Reading a minibinder interface on a Bordetella pertussis transcriptional regulator

The surface covered by the binder consists of several beta strands together with neighbouring helices and loops. It belongs to a sigma-54-dependent Fis family transcriptional regulator from Bordetella pertussis, and its partner here is an 85-residue minibinder.

Target sequence: KRCRRWRRRCRPASNAPGARSTAACRCCCSIWRDGPFVAVNCGALPESLIEAELFGYEPGAYTGARRLGARGRLREADGGVLFLDEIGDMPLALQTRLLRALQERMVQPLGADKAVPVNFGLVSATHRDLDAMIAAGEFRADLYYRLHDYAVPLPRLRERDDLRPFICAALRALDDTPAGLTLADDALDALAAYAWPGNYRQLRSVLRTLALFHPPGSLIHRHHLPAAIAAP

Starting binder sequence: MSIDQLIDFLEEAARGREALLPMIERSPGATIIISFRHRGESFTLTMENRGGRVEYNVRNRDSGRVYPFRLFRDLMRFLRRLRRQ

All structures and binding effects here are computed predictions; none has been measured. Each trial edits the parent sequence, meaning the best binder so far, and is judged against it.

Is the S35->F variant predicted to be a stronger binder? Result: No, a weaker one. Position 35 lies in the binder's first strand. Neither the serine nor the phenylalanine version can be placed reliably on the target, so contacts cannot explain the loss. The parent sequence stays.

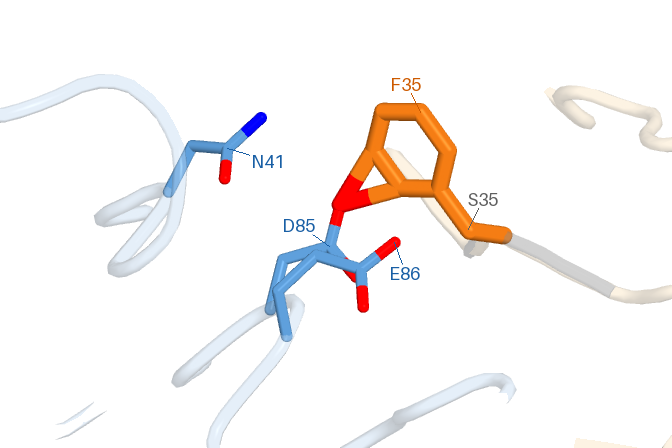
S35->F near target N41, D85 and E86, with the old side chain gray, the new one orange and target residues blue. Only one of the repeated predictions is pictured each time, with dashes for its possible hydrogen bonds; only those that persist from model to model count as bonds in the text.

Does A30->K retain, exceed or fall short of the parent sequence's predicted binding? Result: It exceeds it by far. With alanine at this first-strand position, the binder has no dependable placement. Lysine forms salt bridges with target D85 and E86 and rests against target A125 and H127. A long, positively charged side chain reaching an acidic patch plausibly anchors the strand. K30 is carried forward.

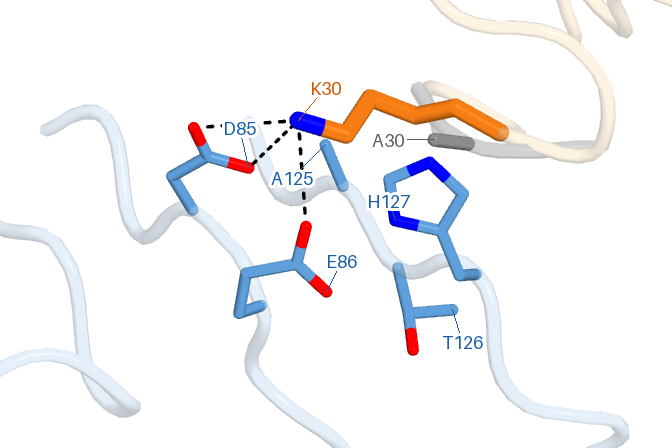
A30->K with target D85, E86, A125, T126 and H127.

Which tag fits the modelled binding of M1->L: better, worse or tie? Result: Worse, by a wide margin. Both versions of the binder's first residue touch target G121, but leucine lacks methionine's backbone hydrogen bond to target V152. The binder shifts, and new contacts from its E18 to target F37 and its S35 to target H148 do not compensate. Flexible, unbranched methionine may fit this spot more easily, and it stays.

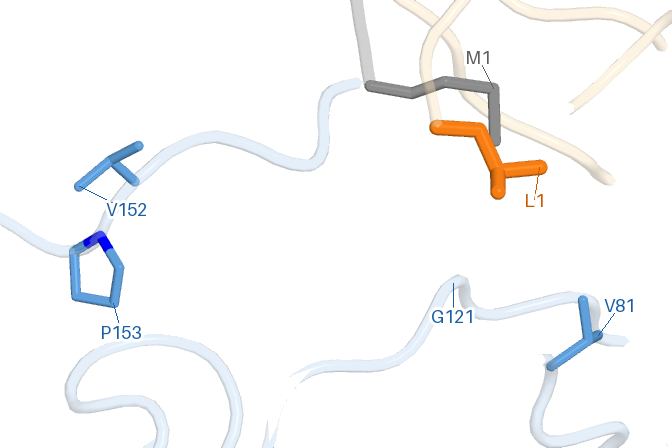
M1->L with target V81, G121, V152 and P153.

What verdict would you give L20->R for binding the target? Result: Unfavourable; predicted binding goes down. Leucine in the second helix lies against target F83, whereas arginine lies against target F37. As the binder moves, its M23 also leaves F83, although its P22 arrives there. This aromatic patch probably prefers a hydrophobic partner to a charged one. The edit is dropped.

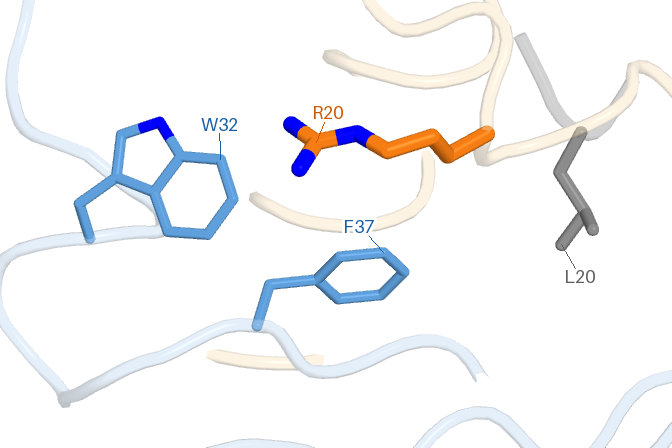
L20->R with target W32 and F37.

Does I7->Q weaken or strengthen the modelled association? Result: It weakens it. Neither residue at this first-helix position keeps a contact with the target, so there is no direct explanation. The binder shifts, bringing its E18 to target F37 and its S42 to target D149. Isoleucine may support the binder's own fold better than polar glutamine does, and it is kept.

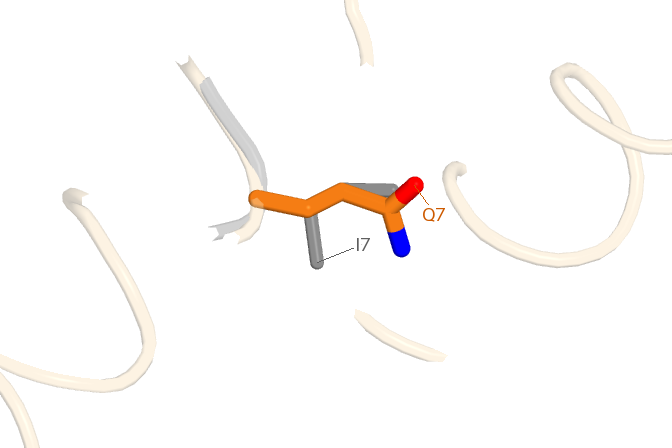
I7->Q, with no target residue near enough to draw.

Is G29->Y + T31->Y + R61->N expected to bind more strongly? Result: No, more weakly. In the first strand, Y29 hydrogen-bonds to target D85 where glycine only grazed the surface. Y31 keeps the backbone bond to target T126 and adds contacts with target D129, L130 and D131. In a loop, N61 still touches target D149 but lacks arginine's salt bridge to it. The binder shifts, and its K30 loses the salt bridge to D85. Lost charge pairing may outweigh the added packing, though no single edit can be blamed. None is kept.

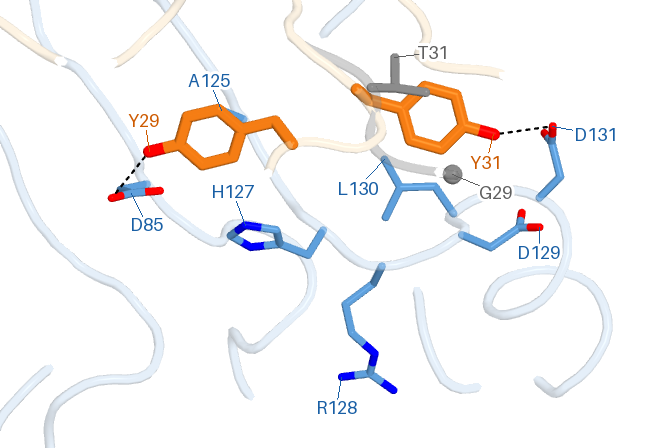
G29->Y and T31->Y with target residues including D85, A125, D129, L130 and D131.

Will S35->P match, exceed or fall short of the parent sequence? Result: It exceeds it in predicted binding. Serine hydrogen-bonds to the target backbone from L147 to Y150. Proline gives that up and nestles against target L147, D149 and Y150. The binder shifts, with its E18 meeting target F37 and its S42 hydrogen-bonding to target D149. Proline often disrupts strands, but here its compact ring may suit the space and steady the backbone. P35 is carried forward.

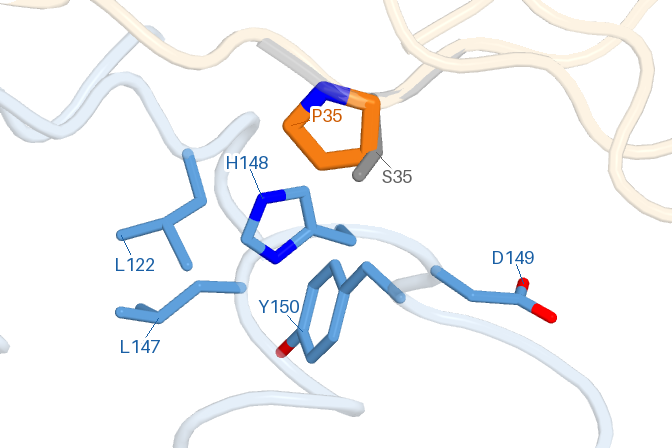
S35->P with target L122, L147, H148, D149 and Y150.

Would you tag M1->I + F9->V + E18->M as better, worse or a tie? Result: Much worse, by prediction. I1 touches target G121 as methionine did. In the first helix, F9 lay against target F37 and V123, while the smaller valine meets target W32 instead. Loop residue M18 keeps target F37 and adds W32, and binder P35 loses target Y150 as the pose changes. Branching at position 1 may again hurt, but the edits cannot be separated. All are dropped.

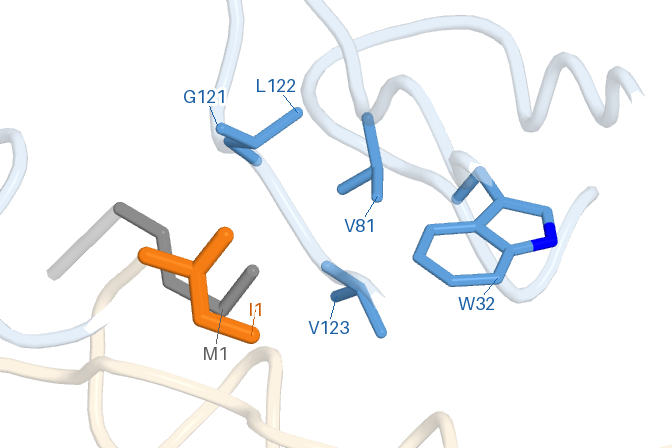
M1->I with target W32, V81, G121, L122 and V123.

What is your verdict on M23->V + K30->H + R61->H? Result: Unfavourable; computed binding falls. Valine in the second helix loses methionine's contact with target F83. H30 hydrogen-bonds to target E86 but lacks lysine's salt bridges, and H61 only skims target H148 and R201 where arginine lay against D149. Shorter side chains and less positive charge are likely causes, in unknown shares. The parent sequence stands.

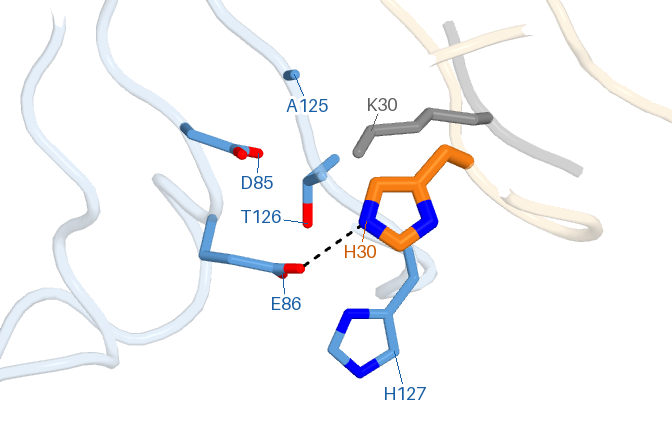
K30->H with target D85, E86, A125, T126 and H127.

Does G29->N weaken or strengthen the association? Result: It does neither; predicted binding is about the same. Asparagine, like glycine, only brushes target T126 and H127, so the added side chain seems to find little to do. G29 stays.

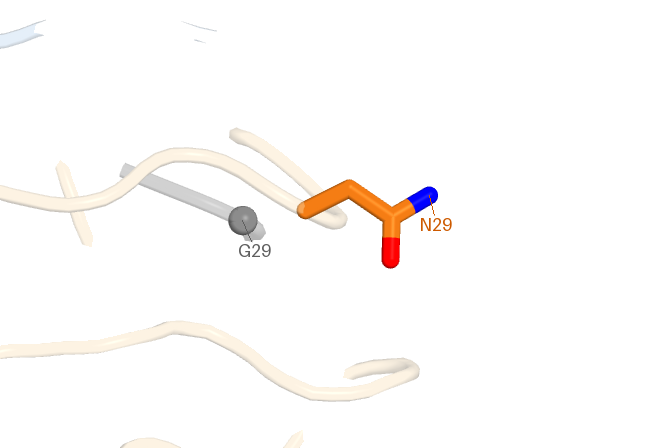
G29->N, with no target residue close enough to show.

Is P35->Y a stronger binder? Result: No, it is predicted to be far weaker. Proline's packing gives way to glancing contact with target L147 and D149. The binder moves, its D8 reaching target W32 while its R37 loses target A151 and its T44 loses target H148. Together with the phenylalanine trial, this suggests that a large aromatic ring fits poorly here. P35 remains.

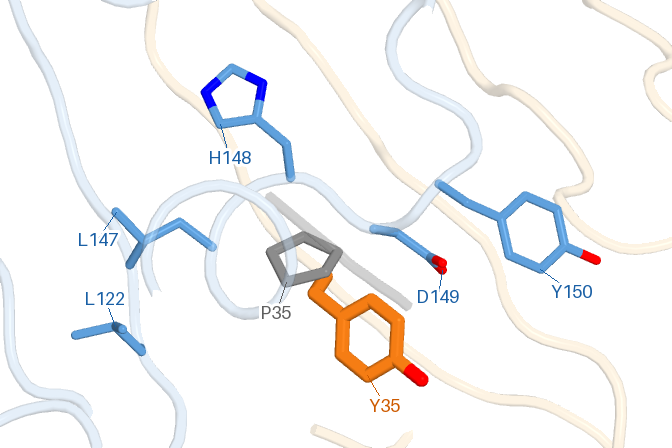
P35->Y with target L122, L147, H148, D149 and Y150.

Does F9->L + E18->N + K30->F retain, exceed or fall short of the parent sequence's modelled binding? Result: It falls short. L9 keeps target F37 but loses V123, and N18 lets go of F37. F30 lies along target A125, T126 and H127 but cannot form salt bridges. Binder L20 also slips off target F83. Losing lysine's charge is a reasonable suspect, although this trial does not isolate it. The edits are dropped.

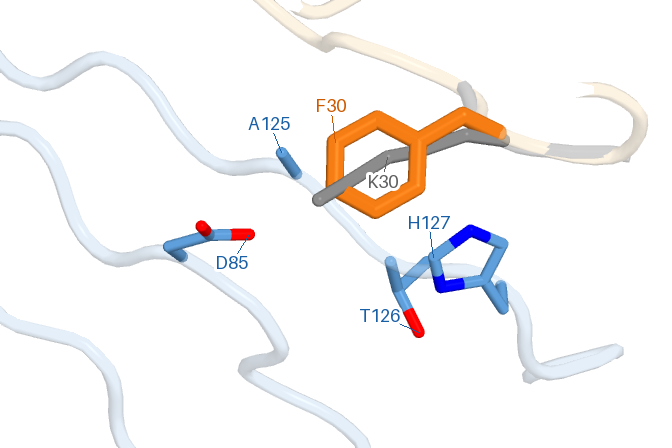
K30->F with target D85, A125, T126 and H127.

Better, worse or tie: which describes D8->Y + F9->L + R61->N? Result: Better in predicted binding. In the first helix, D8 had no lasting target contact, whereas tyrosine lies against target R33 and hydrogen-bonds to its backbone. L9 again keeps target F37 and loses V123. Where R61 leaned on target D149, N61 hydrogen-bonds to the backbone of target H148 and D149 and touches Y150. In the shifted pose, binder S42 gains a bond to the D149 backbone, while binder P35 and R37 lose target Y150 and A151, respectively. The new hydrogen bonds may outweigh those losses, but credit belongs to the set, especially as L9 and N61 have each appeared in a losing combination. All three are carried forward.

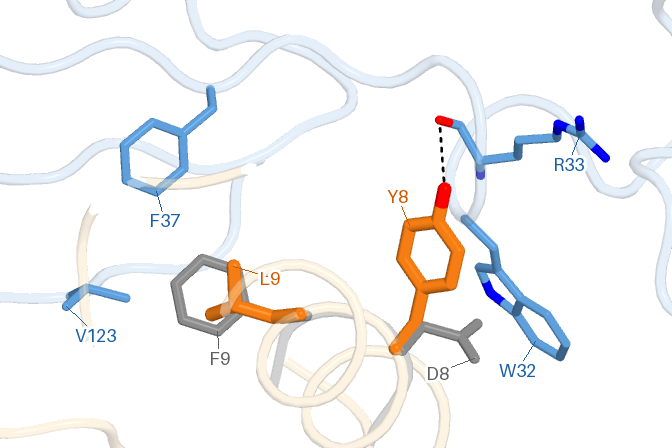
D8->Y and F9->L with target W32, R33, F37 and V123.

How would you judge S27->T? Result: Neutral; predicted binding is essentially flat. Serine in this binder loop hardly reaches target H127, while threonine, with its extra methyl group, settles against it. That small contact apparently adds little, and S27 stays.

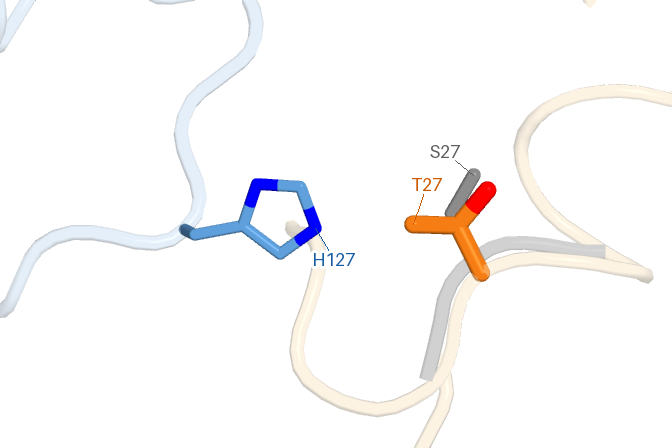
S27->T with target H127.

Does I32->N loosen or tighten the predicted association? Result: It loosens it greatly. This first-strand isoleucine only grazes target V123, S124 and A125, and asparagine actually makes firmer contact with A125. Yet the binder shifts: its M1 leaves target G121, its Y8 loses the bond to target R33, and its E18 leaves target F37. Isoleucine may provide hydrophobic support that keeps those residues in position. The edit is dropped.

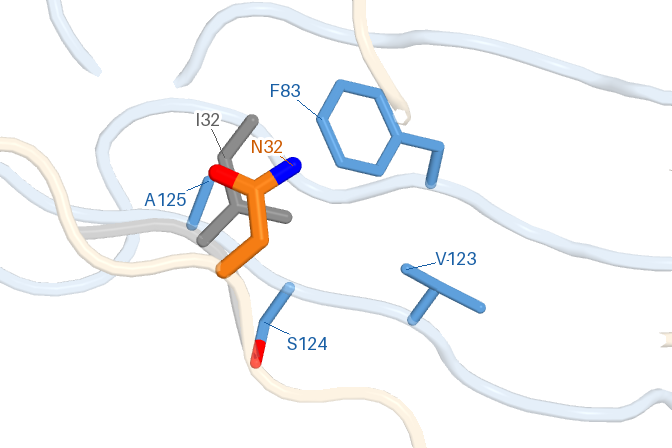
I32->N with target F83, V123, S124 and A125.

Is I33->N a stronger binder? Result: No, it is modelled as far weaker. Both versions of this first-strand residue make a backbone hydrogen bond with target S124 and lie against target H148, and asparagine even adds a hydrogen bond to H148. The contacts alone do not explain the loss. Perhaps burying a polar amide costs more than the new bond returns. I33 stays.

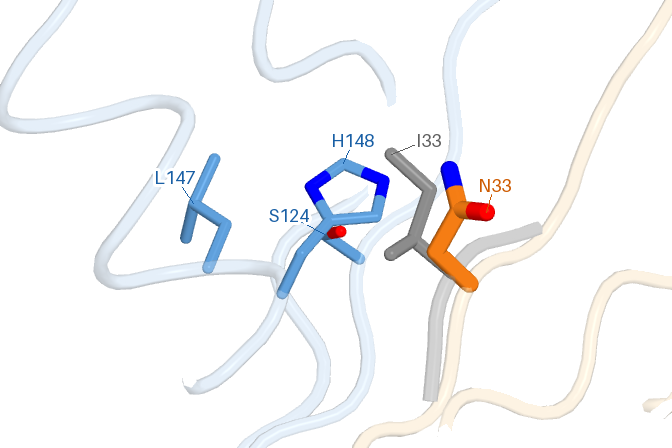
I33->N with target S124, L147 and H148.

The best design overall carries D8->Y + F9->L + A30->K + S35->P + R61->N and is predicted to bind far better than the start, with a confidently modelled interface.

Final binder sequence: MSIDQLIYLLEEAARGREALLPMIERSPGKTIIIPFRHRGESFTLTMENRGGRVEYNVRNNDSGRVYPFRLFRDLMRFLRRLRRQ

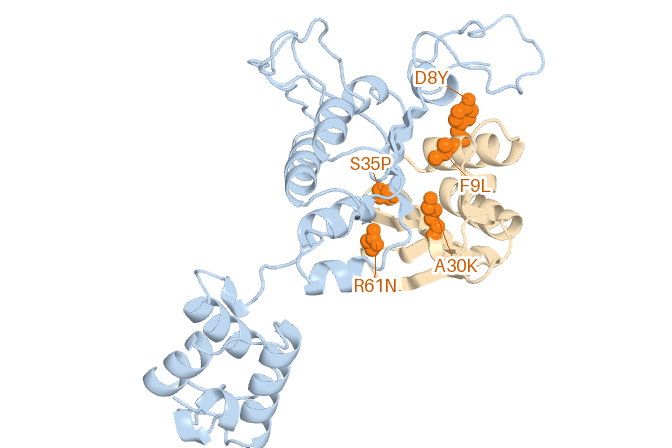
The final complex, with the target pale blue, the binder pale orange and side chains that differ from the start as orange spheres.

What, then, does this target want? The predictions favour a binder strand whose backbone pairs with target T126 and S124 through positions 31 and 33. Along it, they favour lysine at 30 for target D85 and E86, hydrophobic isoleucines at 32 and 33, and compact proline at 35 beside target L147 to D149. Around that strand, they favour methionine at 1 near target G121 and hydrophobic residues at 20 and probably 23 against target F83. Binder Y8, L9 and N61 are favoured as a group, meeting target R33, F37 and the H148 to Y150 stretch, respectively.

The predictions argue against large aromatics at 35, asparagine at 32 or 33, glutamine at 7, arginine at 20, branched replacements at 1, and combinations that give up the salt bridges of binder K30. An added contact alone is no assurance of stronger predicted binding.